A binder for this site on a HigB family toxin from Bacteroidota faces a mixed chemical problem. The surface is mostly helical, with leucines and alanines lying among lysines, an arginine and a glutamate, so covering its nonpolar parts also means accommodating their charged neighbours.

Target sequence: MVIITKGAIHEFVKKYPGAAGPLNDWFKKASQADWKSFASVKSTFNTVDAIGEDRYVFDIGGNNFRLIAMIHFTIRTLYIRAILTHKEYDALSRLKKLTAL

Starting nanobody (VHH): QVKLEESGGGLVQAGGSLRLSCAASGSIDTIIVIGWFRQAPGKEREFVADILTVADTTYYADSVKGRFTIYRDNYKNTVYLQMNSLKPEDTAVYYCNAQDYDADRTYWGQGTQVTVSS

Co-folded model of the target and the binder:
């Protein structure tokens, strides 16, 4: 997948250095993948979930972090919308703001 | 504790512009959503606009889309509401609102009056 952009990972790691390993592993796997559907994404990352409006949530570093991506399968492109702590994700989910990312 | 201080309200002619400011102070690191509501006399408080602190993503009520812009200052803990093409219907008390990512923590400012005359 084309990933737009790795800059979001670099910025998040400045604030949360413990996320560097998991996020770089995620980036490597996602960059090398050729996902055609949500089922393909789930084959690579079995905990991925669909949150609506072409947005998907990935678990990063177990229960610590969440990556929100918009995925356009037809052009093989993934947009990193946000990288969140678990608490931030739960708050936005409760406020029904996840699809605003 | 978080404190919200609004400023920039006033009297303006229809078609005019105002910029509201909301300065946040205190323990602001846990604020996830900050924005504006308004209340006209005899009406319920209604949503105007907000911004997500984690992504700077903005959201607007349909009644203000294309006229109002919400944005943050990168080195101040301040959220601005730029209000253009003001209408008499925009007359209200404007309240700053902040949502903490602890579910029971919501903060409100004291409000600033905006009056749009024809």
């Amino acid at each position: 997948m084309v990933i737009i952009t790795k800059g979001a990972i670099h910025e998040f790691v400045k604030k949360y250095p413990g996320a560097a390993g998991p996020l770089n592993d995620w980036f490597k796997k996602a960059s090398q993948a050729d996902w055609k559907s949500f089922a393909s994404v789930k084959s690579t990352f079995n905990t991925v979930d669909a949150i609506g409006e072409d947005r998907y949530v990935f678990d990063i570093g177990g229960n610590n972090f969440r990556l929100i991506a918009m995925i356009h399968f037809t052009i093989r492109t993934l947009y990193i919308r946000a990288i969140l702590t678990h608490k931030e994700y739960d708050a936005l989910s409760r406020l029904k703001k996840l699809t605003a990312l | 504790q978080v404190k919200l201080e609004e400023s920039g309200g006033g009297l303006v002619q229809a078609g005019g512009s105002l910029r509201l400011s909301c300065a946040a102070s205190g323990s602001i690191d846990t604020i996830i959503v900050i924005g504006w509501f308004r209340q006209a006399p005899g009406k319920e408080r209604e949503f105007v606009a907000d911004i997500l602190t984690v992504a700077d993503t903005t959201y607007y009520a349909d009644s203000v889309k294309g006229r109002f812009t919400i944005y943050r200052d990168n080195y101040k803990n301040t959220v601005y509401l730029q209000m253009n093409s003001l209408k008499p219907e925009d007359t209200a008390v404007y309240y700053c609102n902040a949502q903490d990512y602890d579910a029971d923590r919501t903060y409100w400012g004291q409000g600033t009056q905006v009056t749009v005359s024809s």

Every structure and outcome here is computed rather than measured, with each swap judged by how a model rates the predicted interface. Each variant is built on and compared with the reference, the best design so far. Swaps are always in the binder, whose binding loops are CDR1, CDR2 and CDR3. Numbering is sequential along each chain and follows no antibody scheme.

## Variant 1

In the binder, I32 (CDR1) rests against target E88 and L92, L52 (CDR2) meets target L92, K97 and L101, and D100 (CDR3) grazes target R94. What do I32→M, L52→F and D100→E do together?

The variant comes out behind in the prediction and is dropped. The model cannot place it reliably. Longer or bulkier side chains may crowd target L92, but no single swap can be blamed.

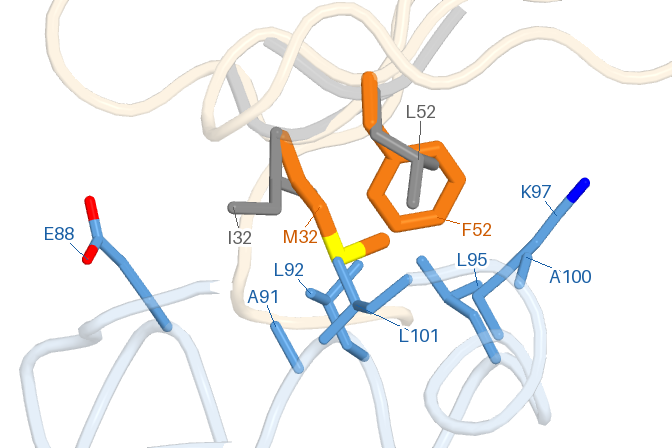
L52→F and I32→M laid onto the earlier pose, with old side chains in gray, new ones in orange and target residues, including E88, L92 and K97, in blue. Throughout, dashed lines are the polar contacts of just the one model drawn; a bond that most other predictions lack is treated as absent in the text.

## Variant 2

Binder A103, in CDR3, lies against target R94. How does A103→F fare?

It scores below the reference and has no dependable pose. An aromatic ring can stack on arginine, but this spot may lack room for one.

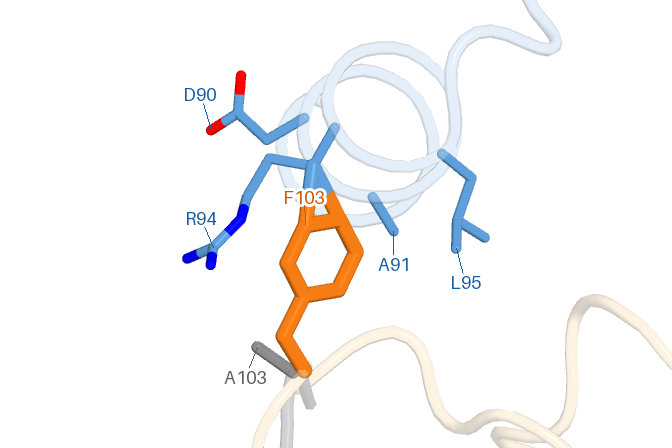
A103→F beside target D90, A91, R94 and L95.

## Variant 3

Binder I32 touches target E88 and L92. What happens with I32→L, which moves a branch without changing size?

The prediction puts it behind the starting design. No trustworthy pose emerges, though the result suggests that shape matters here as well as hydrophobicity.

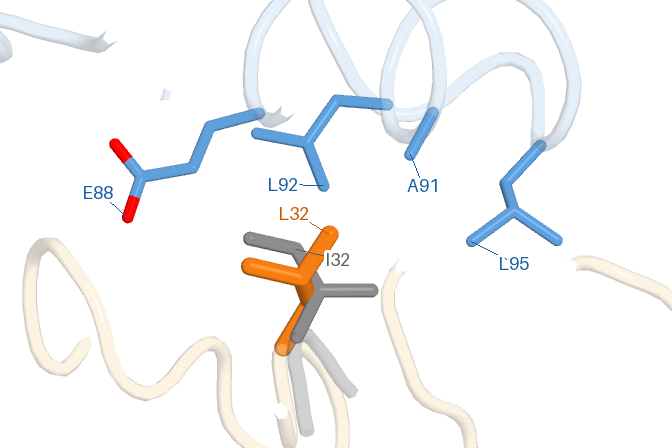
I32→L with target E88, A91, L92 and L95.

## Variant 4

Binder L52 sits among target L92, K97 and L101. What does the opposite exchange, L52→I, do here?

This variant scores above the starting design and becomes the reference. I52 keeps those partners and adds target A100, so branching nearer the backbone probably fits this largely nonpolar patch more closely.

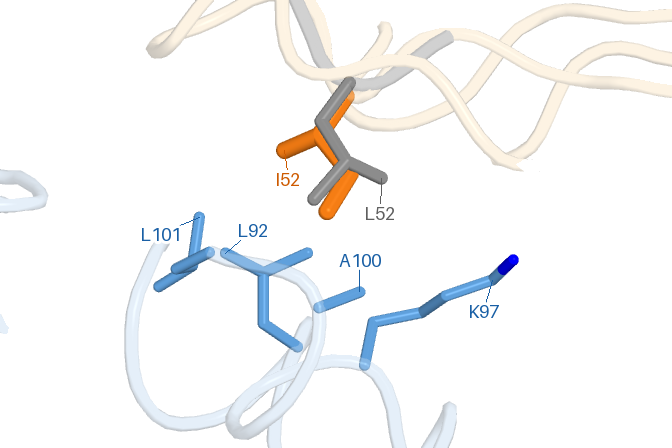
L52→I among target L92, K97, A100 and L101.

## Variant 5

In CDR2, D50 forms a salt bridge with target K97, and T57 now touches target L101. In CDR3, Y101 lies along target K87 and E88 and has a backbone hydrogen bond to target R94. How do D50→I, T57→M and Y101→E compare?

They come out far behind, with no reliable pose, and are discarded. Plausible causes are the removal of D50's charge and the arrival of an acid near target E88.

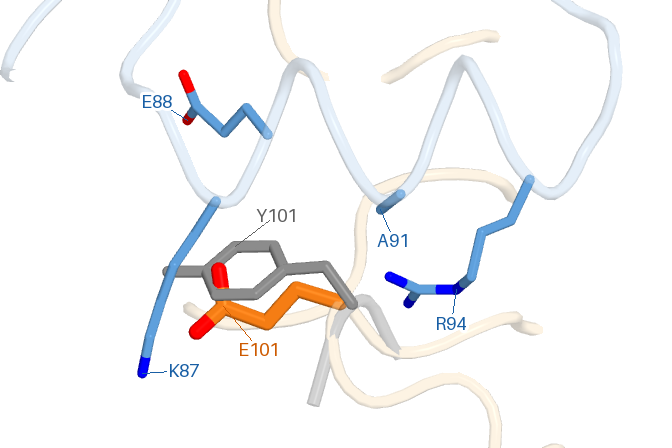
Y101→E laid onto the earlier pose, near target K87, E88, A91 and R94.

## Variant 6

Binder I32 contacts target E88 and L92, while in CDR2, T57 meets target L101 and Y59 brushes target K97. What follows from I32→N, T57→S and Y59→R?

The result is far below the reference, and its placement is uncertain. Asparagine is probably a poor partner for leucine, and arginine may repel the lysine, but these effects are not separated.

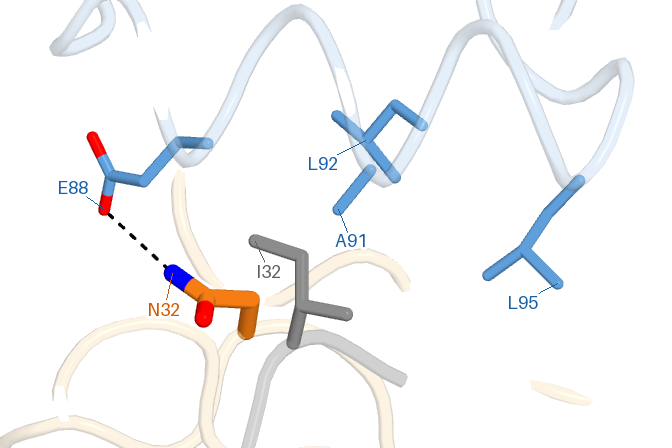
I32→N near target E88, A91, L92 and L95.

## Variant 7

Binder I52 reaches target L92, K97, A100 and L101. Does removing a carbon with I52→V matter?

The two designs score about level, so I52 stays. V52 keeps only target L92 and K97, while binder I32 picks up target A91, which may offset the lost packing.

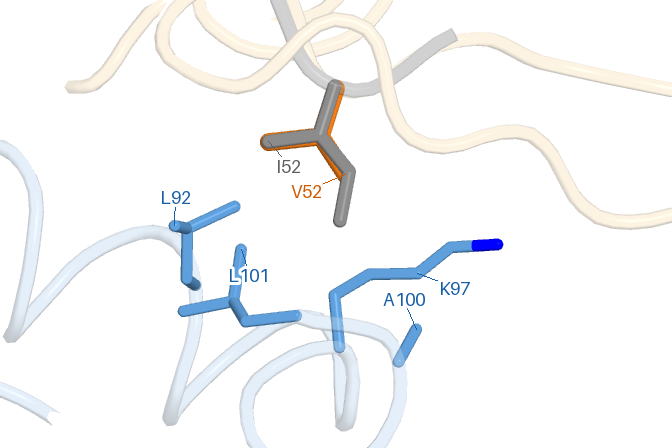
I52→V with target L92, K97, A100 and L101.

## Variant 8

Binder Y101 covers target K87 and E88 and makes its backbone hydrogen bond to target R94. What is the effect of Y101→F, which removes the hydroxyl?

The prediction hardly moves, and Y101 is retained. F101 still covers the same pair, though the hydrogen bond disappears. The ring seems to matter more than either that bond or the hydroxyl.

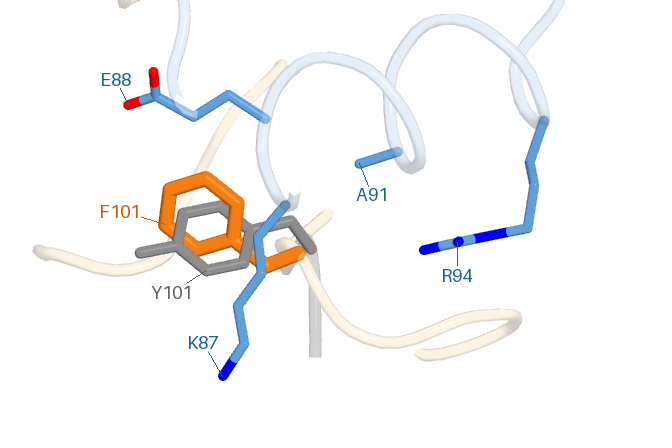
Y101→F beside target K87, E88, A91 and R94.

## Variant 9

Binder D50 pairs with target K97, and binder Y101 engages target K87, E88 and R94. D104, in CDR3, has no lasting partner. Where do D50→W, Y101→E and D104→L leave the design?

It falls far behind the reference and cannot be placed with confidence. As in variant 5, both the acid at 50 and the ring at 101 are gone, which suggests a shared cause.

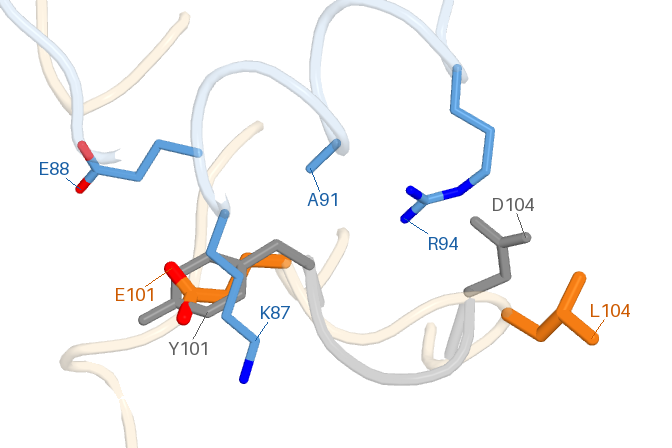
Y101→E and D104→L near target K87, E88, A91 and R94.

## Variant 10

With binder D104 making no consistent contact, what does D104→Q do alone?

It scores much like the reference and is not kept. Q104 also finds no steady partner, although V33 in CDR1 now touches target K97. The charge at 104 appears dispensable.

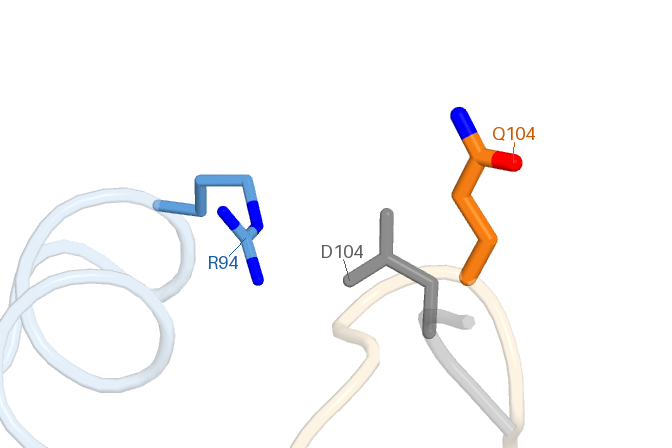
D104→Q with target R94.

## Variant 11

Binder D102, also in CDR3, has no stable contact with the target. What comes of lengthening it with D102→E?

The variant comes out ahead, and E102 joins I52 in the reference. It forms a salt bridge with target K87, probably because the extra methylene brings the charge within reach. Binder Y101 loses its backbone hydrogen bond to target R94, apparently an affordable loss.

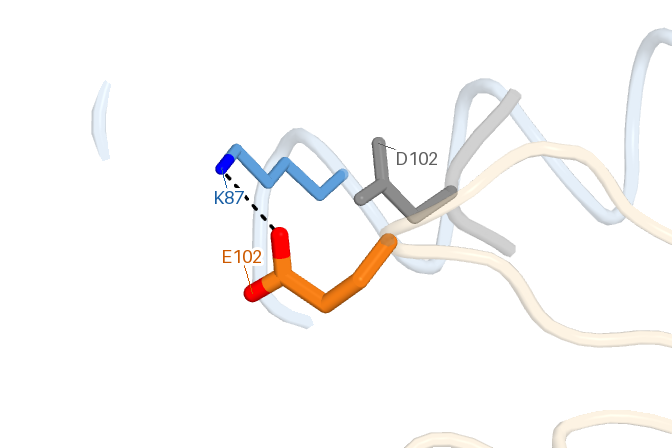
D102→E with target K87.

## Variant 12

Binder I32 still rests on target E88 and L92. How does I32→L fare alongside I52 and E102?

It scores far below the reference and is set aside. L32 keeps both partners and even adds target A91, so the contacts do not explain the drop.

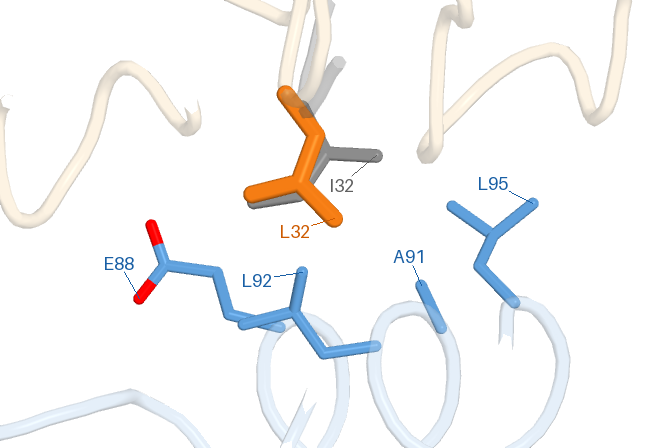
I32→L beside target E88, A91, L92 and L95.

## Variant 13

Binder I32 meets target E88 and L92. In CDR3, Q99 touches target L95, and T106 has no regular partner. What if I32→L is combined with Q99→Y and T106→W?

The outcome is roughly a tie, leaving the reference unchanged. Y99 and W106 both lie against target L95, and Y99 hydrogen-bonds to target R94. Binder L32 adds target A91, and binder V33 reaches target K97. Since I32→L alone is costly on this reference, the aromatic pair seems to compensate.

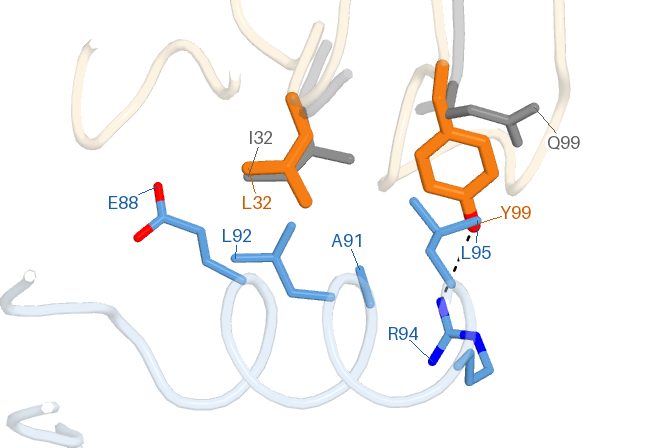
I32→L and Q99→Y with target E88, A91, L92, R94 and L95.

## Variant 14

Binder Q99 contacts target L95, whereas binder I34 (CDR1) and T106 make no steady contact with the toxin. How do I34→V, Q99→Y and T106→W perform?

They score above the reference, and all three are carried forward. Y99 and W106 both press on target L95, while V34 stays out of contact. Binder I32 and Y101 gain target A91, and binder V33 gains target K97. A salt bridge that binder D104 makes with target R94 in the previous reference is lost. Fuller burial of target L95 is the likely benefit, consistent with variant 13, though none of these swaps is tested alone.

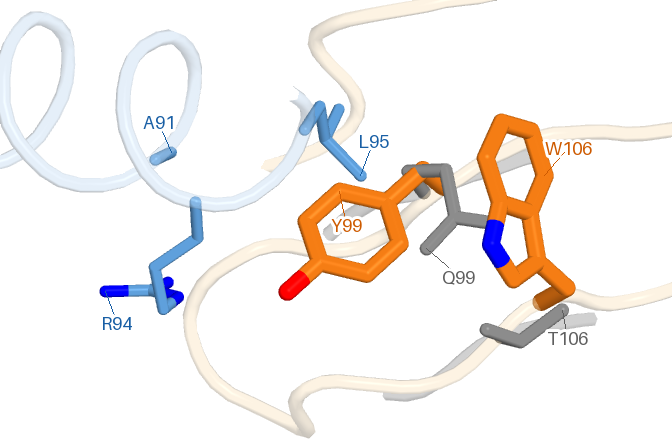
Q99→Y and T106→W near target A91, R94 and L95.

## Variant 15

Binder I28, in CDR1, has no firm contact. Binder I32 now spans target E88, A91 and L92, and binder T57 touches target L101. What do I28→T, I32→L and T57→A yield?

The prediction is about even, and the reference stands. A57 still meets target L101, but L32 loses target A91 and V54, in CDR2, loses target E88. The cost of leucine at 32 seems to depend on the surrounding sequence.

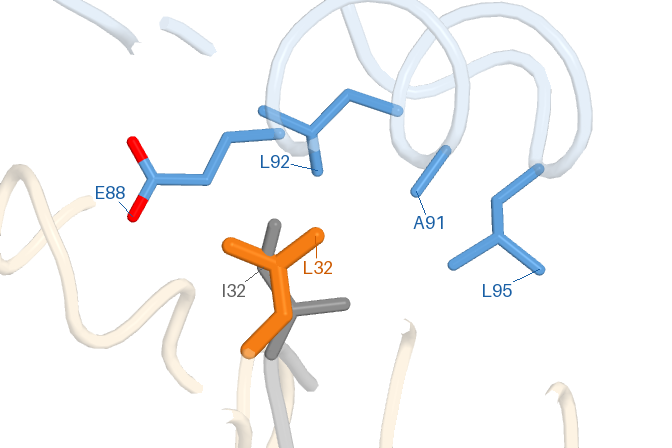
I32→L among target E88, A91, L92 and L95.

## Variant 16

Binder D50 holds its salt bridge to target K97. What happens with D50→V alone?

This variant lands far behind, without a convincing pose. Valine cannot pair with the lysine's charge, which points to the salt bridge as an anchor of the modelled interface.

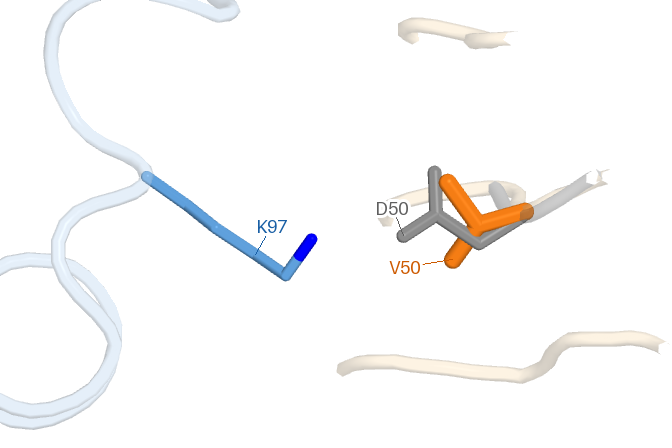
D50→V laid onto the earlier pose, with target K97.

## Variant 17

Binder I32 lies on target E88, A91 and L92, and A55 in CDR2 skims target A82 and L101. Binder Y101 covers target K87, E88 and A91, and again has its backbone hydrogen bond to target R94. How do I32→F, A55→G and Y101→T turn out?

Together they score far below the reference, and the pose is unresolved. Crowding at 32, a looser loop at 55 and loss of the ring at 101 could each contribute.

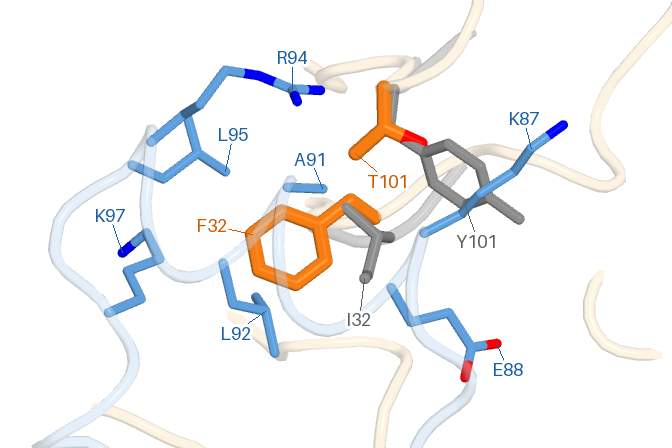
I32→F and Y101→T laid onto the earlier pose, near target residues including K87, E88, A91 and L92.

## Variant 18

Binder I32 contacts target E88, A91 and L92, binder A55 lightly meets target A82 and L101, and binder E102 pairs with target K87. What results from I32→F, A55→F and E102→D?

The prediction places the variant far behind and offers no secure pose. Shortening E102 reverses the favorable swap of variant 11, and the two new rings may be too bulky, but their shares are unknown.

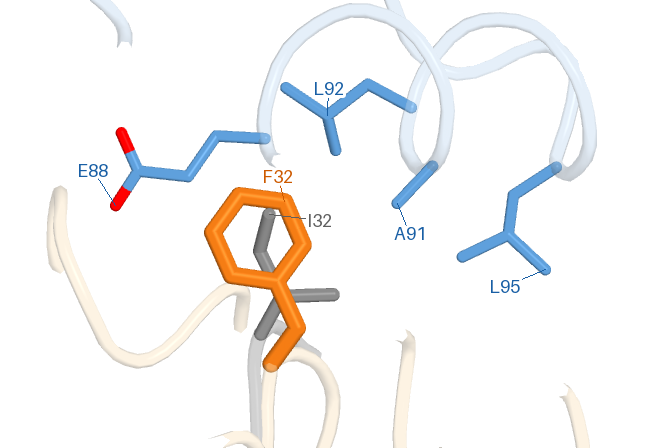
I32→F with target E88, A91, L92 and L95.

## Variant 19

Binder D50 is the charged partner of target K97. How does a small polar side chain fare there, with D50→S?

It scores far below the reference, so D50 stays. The model settles on no clear pose. Since serine and valine both fall well short, the position probably needs negative charge, and polarity alone seems insufficient.

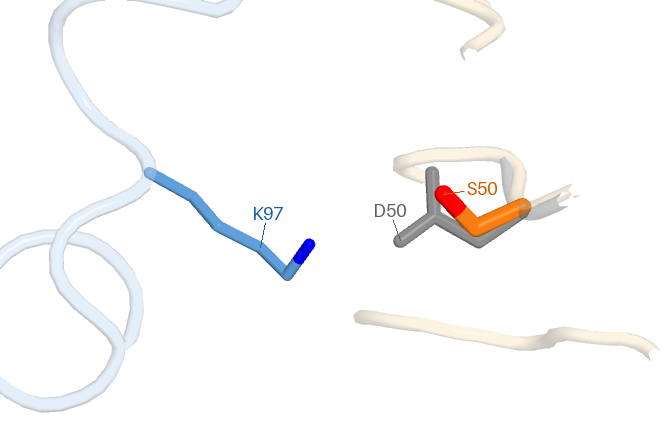
D50→S laid onto the earlier pose, with target K97.

## What this target wants

The best design overall is variant 14, which carries I34→V, L52→I, Q99→Y, D102→E and T106→W. It comes out far ahead of the start in the prediction, although confidence in its modelled interface is only moderate.

Final sequence: QVKLEESGGGLVQAGGSLRLSCAASGSIDTIIVVGWFRQAPGKEREFVADIITVADTTYYADSVKGRFTIYRDNYKNTVYLQMNSLKPEDTAVYYCNAYDYEADRWYWGQGTQVTVSS

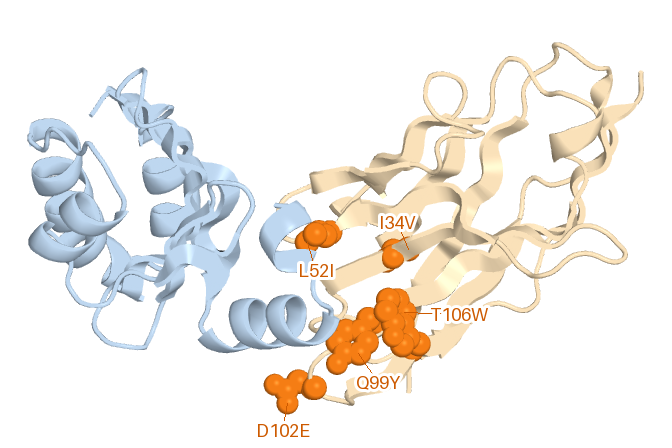
The whole final complex, with the target in pale blue, the binder in pale orange and side chains that differ from the start as orange spheres.

The predictions favor a binder that covers the target's leucines and supplies acids for its lysines. Aspartate at binder position 50 pairs with target K97, and glutamate at 102 reaches target K87 where the shorter aspartate does not.

For packing, they favor isoleucine at binder positions 32 and 52, around target L92, with valine tolerated at 52. Binder V33, V54 and T57 add contacts to target K97, L84 and L101, respectively. An aromatic ring at 101, either tyrosine or phenylalanine, suits target K87 and E88, probably by lying along their hydrocarbon stems. Tyrosine at 99 and tryptophan at 106 cover target L95, though their gain is seen only together with binder V34.

The clearest things to avoid are removing the acid at 50 and placing phenylalanine at 103. Leucine at 32 is risky, scoring lower alone and only breaking even in combinations. Other replacements at 32 and nonaromatic residues at 101 also look unfavorable, but that evidence comes only from variants with several swaps.